User: The target is a reverse transcriptase from aphids (Aphidinae), possibly just one domain: MKRAPDAACLYCQHPEDTAEHTIFDCAYWDPLRLPVKMFVGNRNITTGDVQDLLCGPSDVPFSENDRIRAASKRATQSFYDMVDNILSCKEHDERIAETERKANAVAAAPTD

The starting binder is a nanobody: EVQLVESGGGLVQAGGSLRLSCVASGITIGDETLAWYRQPPGNERDWVATILGDRTFYADSVKGRFTVSRDNAKNTLYLQMNSLEPEDTATYYCWDFNNDIWGQGTLVTVSS

Structure prediction before any mutation:
Amino acid sequence: MKRAPDAACLYCQHPEDTAEHTIFDCAYWDPLRLPVKMFVGNRNITTGDVQDLLCGPSDVPFSENDRIRAASKRATQSFYDMVDNILSCKEHDERIAETERKANAVAAAPTD
Amino acid sequence: EVQLVESGGGLVQAGGSLRLSCVASGITIGDETLAWYRQPPGNERDWVATILGDRTFYADSVKGRFTVSRDNAKNTLYLQMNSLEPEDTATYYCWDFNNDIWGQGTLVTVSS
Repeated sequence: MKRAPDAACLYCQHPEDTAEHTIFDCAYWDPLRLPVKMFVGNRNITTGDVQDLLCGPSDVPFSENDRIRAASKRATQSFYDMVDNILSCKEHDERIAETERKANAVAAAPTD
Repeated sequence: EVQLVESGGGLVQAGGSLRLSCVASGITIGDETLAWYRQPPGNERDWVATILGDRTFYADSVKGRFTVSRDNAKNTLYLQMNSLEPEDTATYYCWDFNNDIWGQGTLVTVSS
């Protein structure tokens, strides 16, 4: 469980460490987003891109369907790789931070 | 002047191994976020692996077979490639995220 007032991003200090911030906005993770950016024209990825990345674009001409389906699979795999890599690393870091926070709270507890 | 020079490419049989090197000058490699990309013949450049601090990240297609590492004393980034498949045939590039600098590339050909 994450507390909103205490949930600043560990990496870039944004005041709200949400999943949306982590996946799309936090600059620390920019190197891991670059492979996906190459599929969307080298621009930042937004929540609006998620459906196209997971399901493929809905307005593809018939005559290009096979090539676009193949490129869509590569883009989809790239997006899964990005999300898995970022979240696995962050979950690891959060467990370390949680352990340290609990240790500090015990050390600071009043003895009276 | 920042410069990246790849080496170690060549012809190898499927199932074989190669180690690629990327020697840096003009930067201290341990401070950089670095990546390997590859460009198969006639295709777009694909992400392979990234080293970010002490952390490594891989494309799903190479996970378990490739290992990225760096040797700060030699100012060199490595890509150890094991269990090579013909689909791994490409020109491999190292890339420095912080300076947006690419190397010249080294060709890997995996024959069946």

Where does it sit?

Reply: On a helical surface of the target, spanning residues from Tyr28 to Met38 and from Arg74 to Asp93. The site mixes nonpolar side chains with charged ones, mostly aspartates. Numbering is sequential along each chain, rather than by an antibody scheme. Every structure and binding outcome here is computed, not measured.

User: The first step makes two replacements in the binder's CDR2, Y58P and A59N. Tyr58 grazes the target's Asn85, and Ala59 its Asp81. Can this variant out-bind the start?

Reply: No, it is predicted to fall short, and it has no reliable placement on the target. Proline may distort the backbone or asparagine may crowd the site, but their effects can't be separated. The start remains the working design.

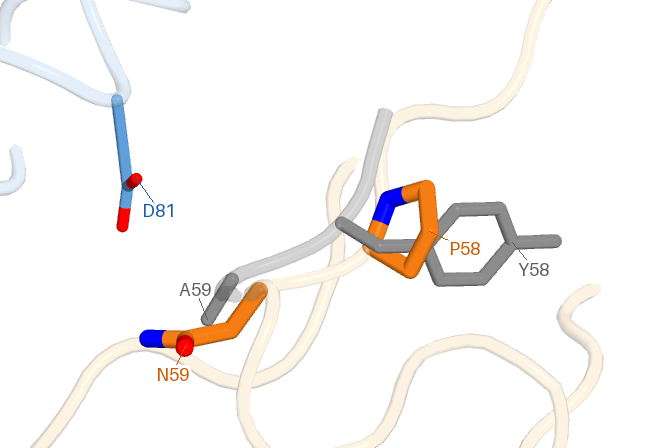
Y58P and A59N near the target's Asp81, with old side chains gray, new ones orange and target residues blue. Each close-up shows one of several predicted models, with close polar atoms joined by dashes; the text follows the consensus of the predictions, so the two can differ.

User: In CDR3, Phe97 rests against the target's Asp30 and Pro31. Is F97L better, worse or a tie?

Reply: Much worse, by prediction, with no dependable bound structure. Leucine keeps the nonpolar character but lacks the flat ring, which probably suits the face of a proline. Phe97 stays.

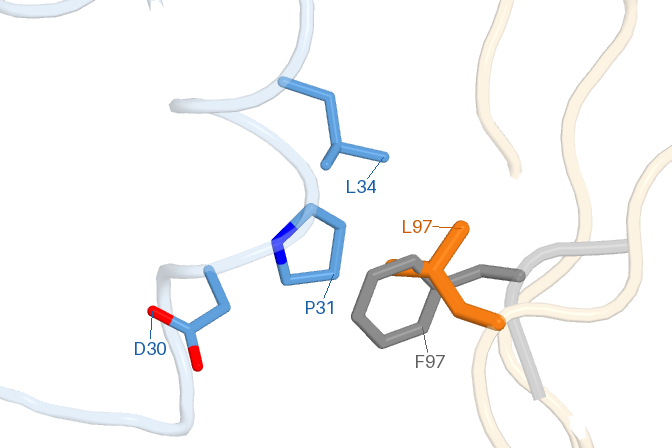
F97L with the target's Asp30, Pro31 and Leu34.

User: Leu52 in CDR2 leans on the target's Tyr28. Does L52Y improve binding, or is it a liability?

Reply: It improves predicted binding and enters the working design. Tyr52 still meets the target's Tyr28, adds a hydrogen bond to that residue's backbone and reaches Pro31, which together probably explain the gain. Nearby, the binder's Phe97 trades target Asp30 for Leu34, and its Thr50 loses touch with target Leu32.

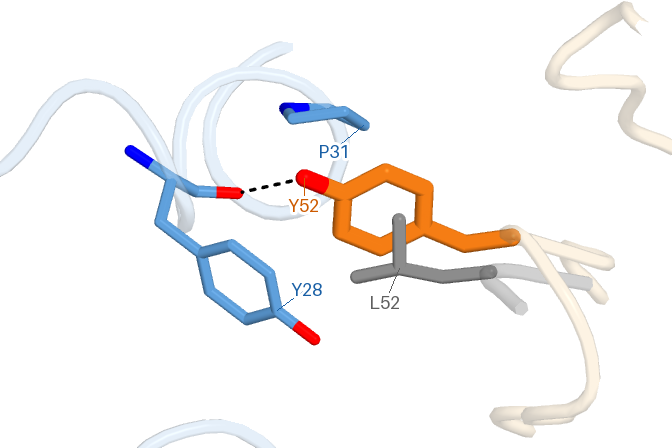
L52Y with the target's Tyr28 and Pro31.

User: Phe57 in CDR2 lies against the target's Leu32, Asn85 and Cys89, while Ala59 skims its Asp81. Does F57L with A59E weaken binding?

Reply: Yes, the predicted loss is large, and the binder's position becomes uncertain. Leucine may underfill the ring's space, and glutamate would bring negative charge near the target's Asp81. Either could be responsible, and neither is kept.

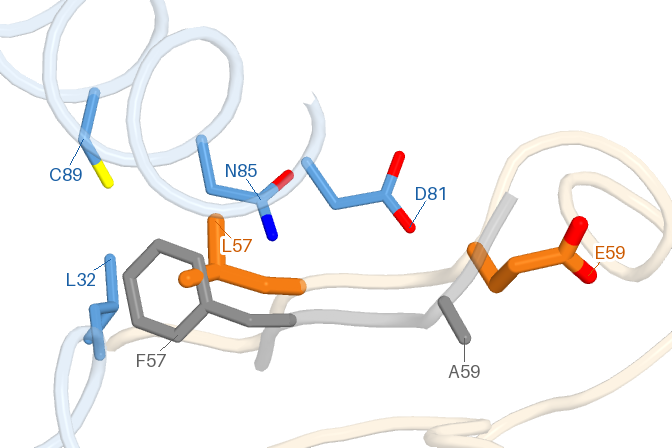
F57L and A59E with the target's Leu32, Asp81, Asn85 and Cys89.

User: Thr33 in CDR1 touches the target's Pro31. Does T33W make the binder stick better?

Reply: No, it makes predicted binding far worse, and no convincing complex emerges. Tryptophan is probably too bulky for a spot that threonine already fills. Thr33 stays.

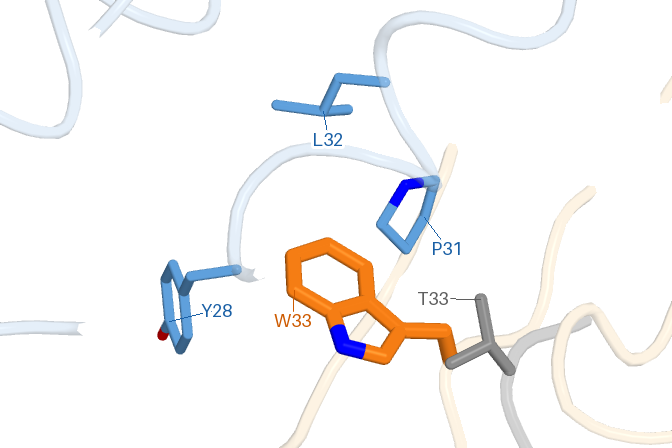
T33W with the target's Tyr28, Pro31 and Leu32.

User: Tyr52 contacts the target's Tyr28 and Pro31 and hydrogen-bonds to the Tyr28 backbone. Can Y52F out-bind the working design?

Reply: No, it falls far short in the prediction, so Tyr52 stays. Phenylalanine touches the target's Tyr28, Trp29, Pro31 and Leu32, and the binder's Phe97 regains target Asp30, but the hydrogen bond is gone. Since only the hydroxyl is removed, that bond appears to matter more than the wider contact.

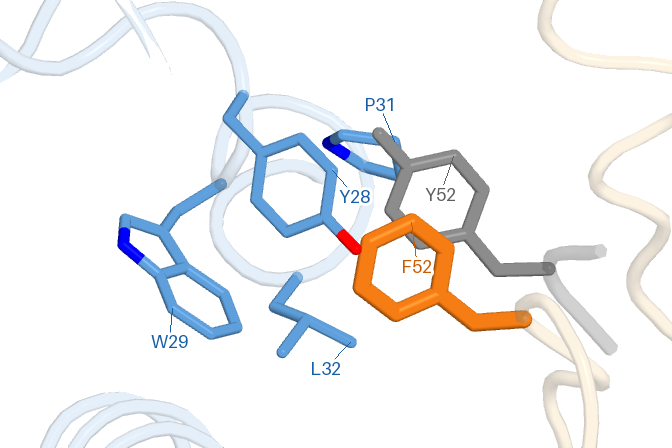
Y52F with the target's Tyr28, Trp29, Pro31 and Leu32.

User: Y52V replaces that same tyrosine, and A59D replaces the alanine beside the target's Asp81. Better, worse or a tie?

Reply: Far worse, as computed, with no trustworthy placement, so both are dropped. Valine has neither the ring nor the hydroxyl, and aspartate may repel the target's Asp81. Their shares of the loss are unknown.

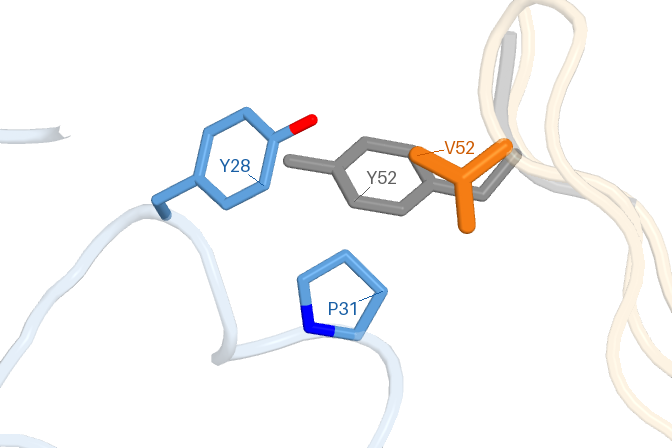
Y52V with the target's Tyr28 and Pro31.

User: Arg55 in CDR2 touches the target's Cys89 and forms a salt bridge with its Asp93. Phe97 meets its Pro31 and Leu34. Is R55H with F97Y an improvement or a liability?

Reply: The pair is a large predicted liability and is discarded. The bound arrangement is unresolved. Histidine is shorter than arginine and mostly uncharged, so it may lose the salt bridge, though this step alone can't assign blame.

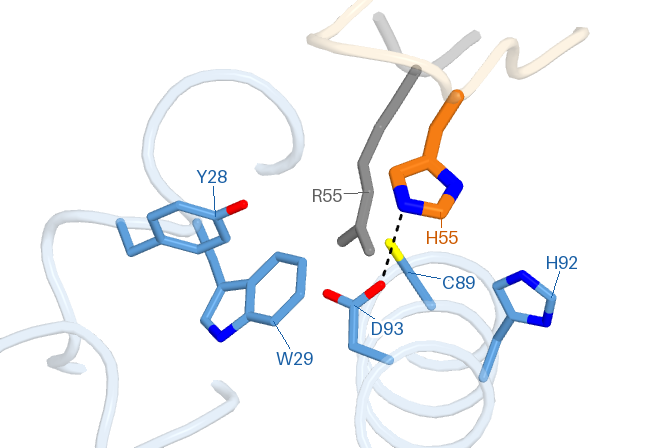
R55H with the target's Tyr28, Trp29, Cys89, His92 and Asp93.

User: In the working design, Tyr52 hydrogen-bonds to the target's Tyr28, and the backbone of Tyr58 to its Asn85. Does Y52H with Y58I weaken binding?

Reply: Yes, severely in the prediction, which finds no settled position for the binder. Histidine may not reach as far as tyrosine's hydroxyl, and branched isoleucine could shift the backbone at 58. Both tyrosines stay.

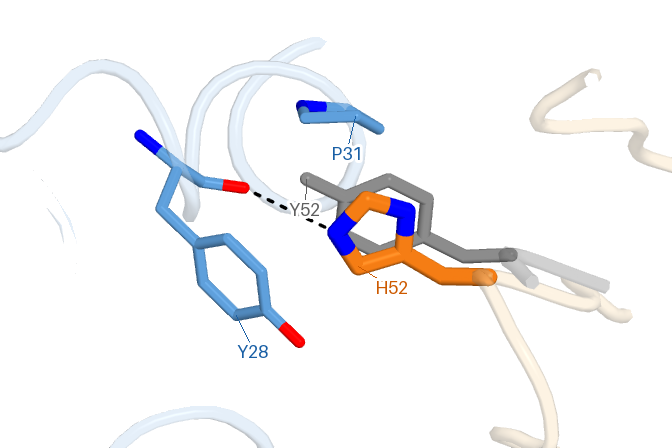
Y52H with the target's Tyr28 and Pro31.

User: T33D replaces the threonine against the target's Pro31, while Y58I replaces the tyrosine whose backbone bonds to its Asn85. Does the binder stick better?

Reply: No, computed binding is much worse, without a credible complex, and the pair is dropped. Burying a charge against proline is probably costly, but Y58I may also contribute.

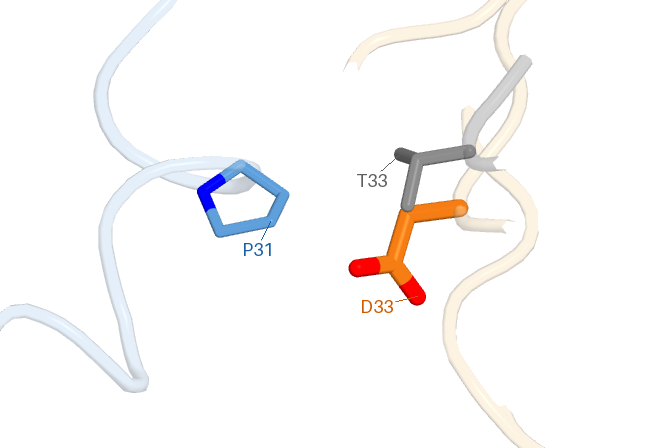
T33D with the target's Pro31.

User: Ala59 only brushes the target's Asp81. Can A59F alone out-bind the working design?

Reply: No, it is predicted to fall well short, so Ala59 stays. Phenylalanine makes only the same faint contact, while the binder's Tyr52 picks up target Leu32. These contacts don't explain the loss, though the position may have little room.

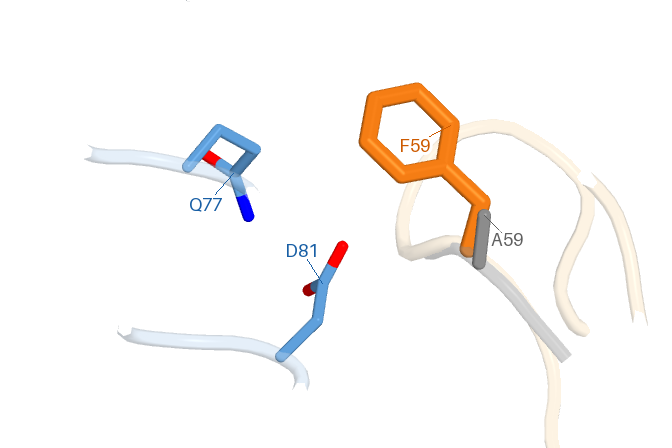
A59F with the target's Gln77 and Asp81.

User: Phe97 sits against the target's Pro31 and Leu34. Is F97Y by itself better, worse or a tie?

Reply: Better, by prediction, and Tyr97 joins the working design. It touches the same residues, so the contacts don't reveal what the hydroxyl adds. The result does suggest that R55H caused the loss when the two were paired.

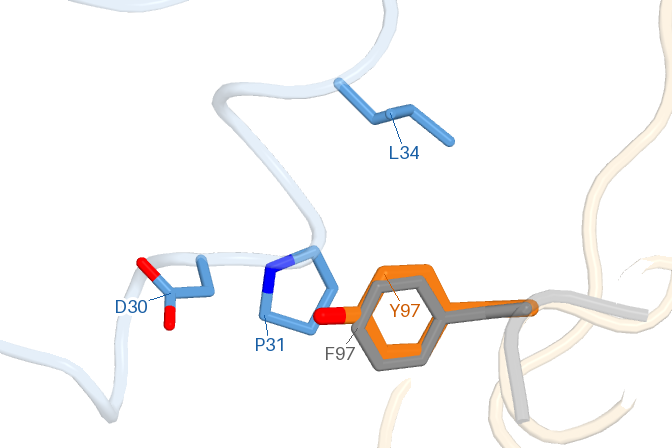
F97Y with the target's Asp30, Pro31 and Leu34.

User: Thr33 meets the target's Pro31, and Trp95 in CDR3 covers its Leu34. Does T33L with W95S improve binding, or is it a liability?

Reply: It's a predicted liability, and neither is kept. Leu33 still touches the target's Pro31, but Ser95 makes no lasting contact. The binder's Tyr97 also leaves target Leu34, while its Asn99 picks that residue up. Losing aromatic cover over the leucine is a plausible cause, though T33L may share the blame.

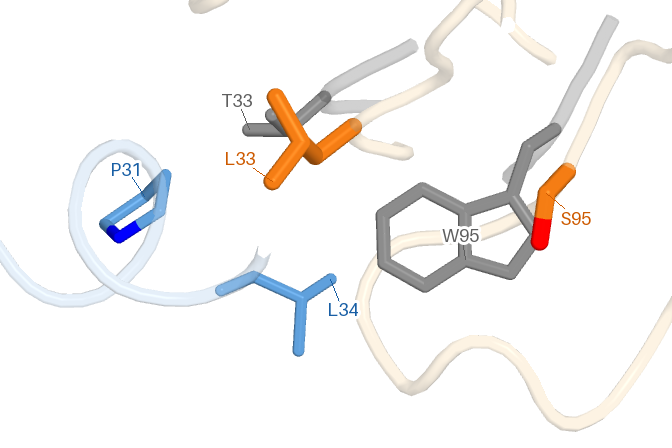
T33L and W95S with the target's Pro31 and Leu34.

User: Gly53 in CDR2 has no consistent contact with the target. Does G53H weaken binding?

Reply: No, predicted binding looks about the same. Histidine reaches the target's Tyr28, but that contact seems to add little. The working design keeps Gly53.

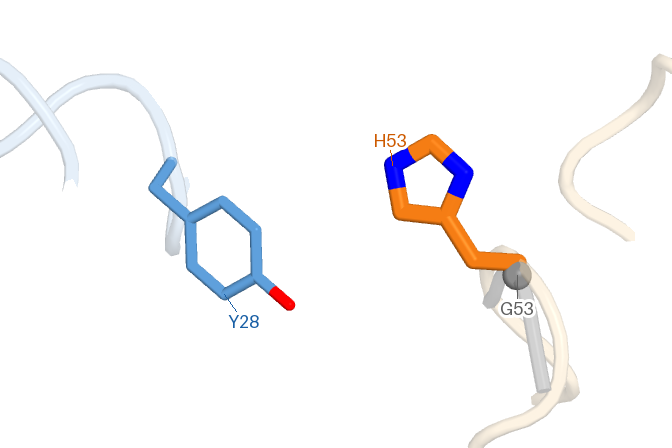
G53H with the target's Tyr28.

User: Thr33 touches the target's Pro31, while Asp54 in CDR2 has no regular partner there. Does T33V with D54H make the binder stick better?

Reply: No, it makes predicted binding worse, so both are dropped. Val33 keeps the proline contact and His54 finds no partner, leaving the loss unexplained by contacts. Threonine's hydroxyl or aspartate's charge might help shape the loops.

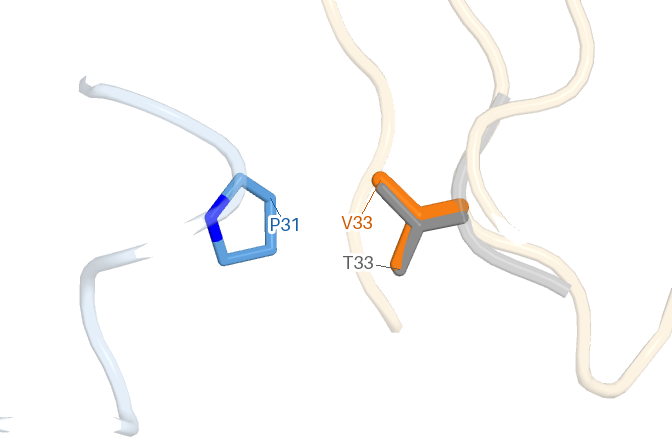
T33V with the target's Pro31.

User: A59V replaces the alanine that skims the target's Asp81. Can it out-bind the working design?

Reply: No, it falls far short as computed, and Ala59 stays. Valine makes no stable target contact, and the binder's Tyr58 loses its backbone hydrogen bond to target Asn85. Extra bulk probably disturbs this stretch, consistent with the predicted losses for all the variants with larger residues here.

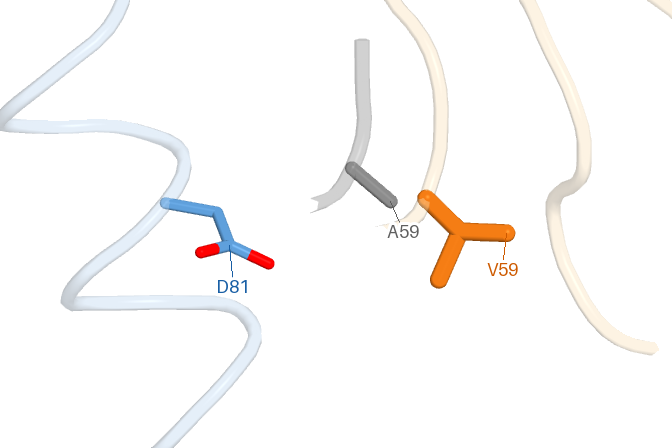
A59V with the target's Asp81.

User: Arg55 touches the target's Cys89 and pairs with its Asp93, and Trp95 lies on its Leu34. Is R55K with W95Y better, worse or a tie?

Reply: Better, in the prediction, and both enter the working design. Lys55 preserves the Cys89 contact and the salt bridge, Tyr95 still covers Leu34, and the binder's framework Trp102 now meets target Met38. The smaller ring may allow a closer fit, but neither replacement can take the credit alone.

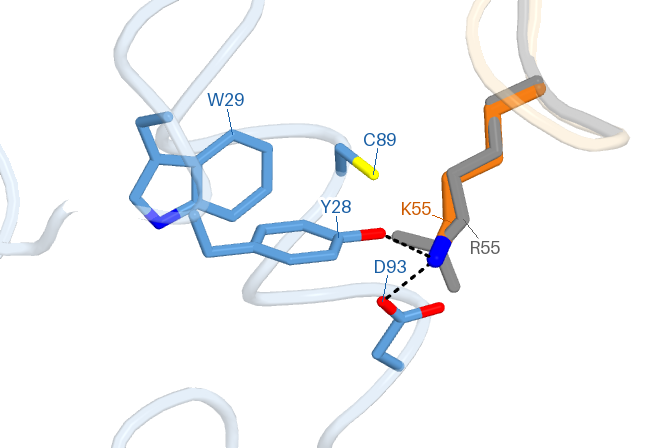
R55K with the target's Tyr28, Trp29, Cys89 and Asp93.

User: Which design comes out best overall?

Reply: The one carrying L52Y, R55K, W95Y and F97Y, which has a confidently modelled interface and is predicted to bind far better than the start: EVQLVESGGGLVQAGGSLRLSCVASGITIGDETLAWYRQPPGNERDWVATIYGDKTFYADSVKGRFTVSRDNAKNTLYLQMNSLEPEDTATYYCYDYNNDIWGQGTLVTVSS

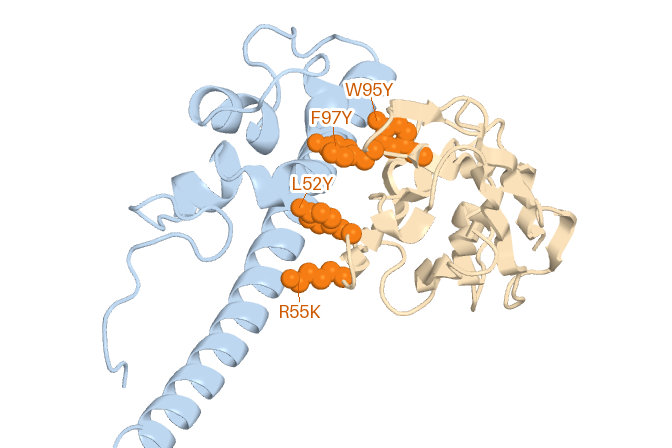
The whole final complex, with the target pale blue, the binder pale orange and side chains that differ from the start as orange spheres.

User: What does this target want from a binder?

Reply: The predictions favor aromatic rings over the target's Tyr28, Pro31 and Leu34. The clearest preference is tyrosine at binder position 52, whose hydroxyl appears to anchor it to the target's backbone. Position 97 favors tyrosine over phenylalanine, and leucine does poorly there. Position 95 appears to suit a ring, and 55 a long, positive side chain that reaches target Asp93, although the evidence for both comes from paired replacements.

The favored design also keeps Thr33 against target Pro31, Phe57 across target Leu32, Asn85 and Cys89, and a small Ala59 beside the backbone bond from Tyr58 to target Asn85. Its framework supplies salt bridges from Asp46 to target Arg74 and from Lys63 to target Asp84, and lays Trp47 on target Pro35 and both Tyr37 and Trp102 on target Met38. No step tests those framework residues.

The predictions argue against extra bulk at binder positions 33 and 59, removing the hydroxyl at 52 or the ring at 97, and probably losing the charge at 55. Touching more of the target is not enough on its own to improve predicted binding.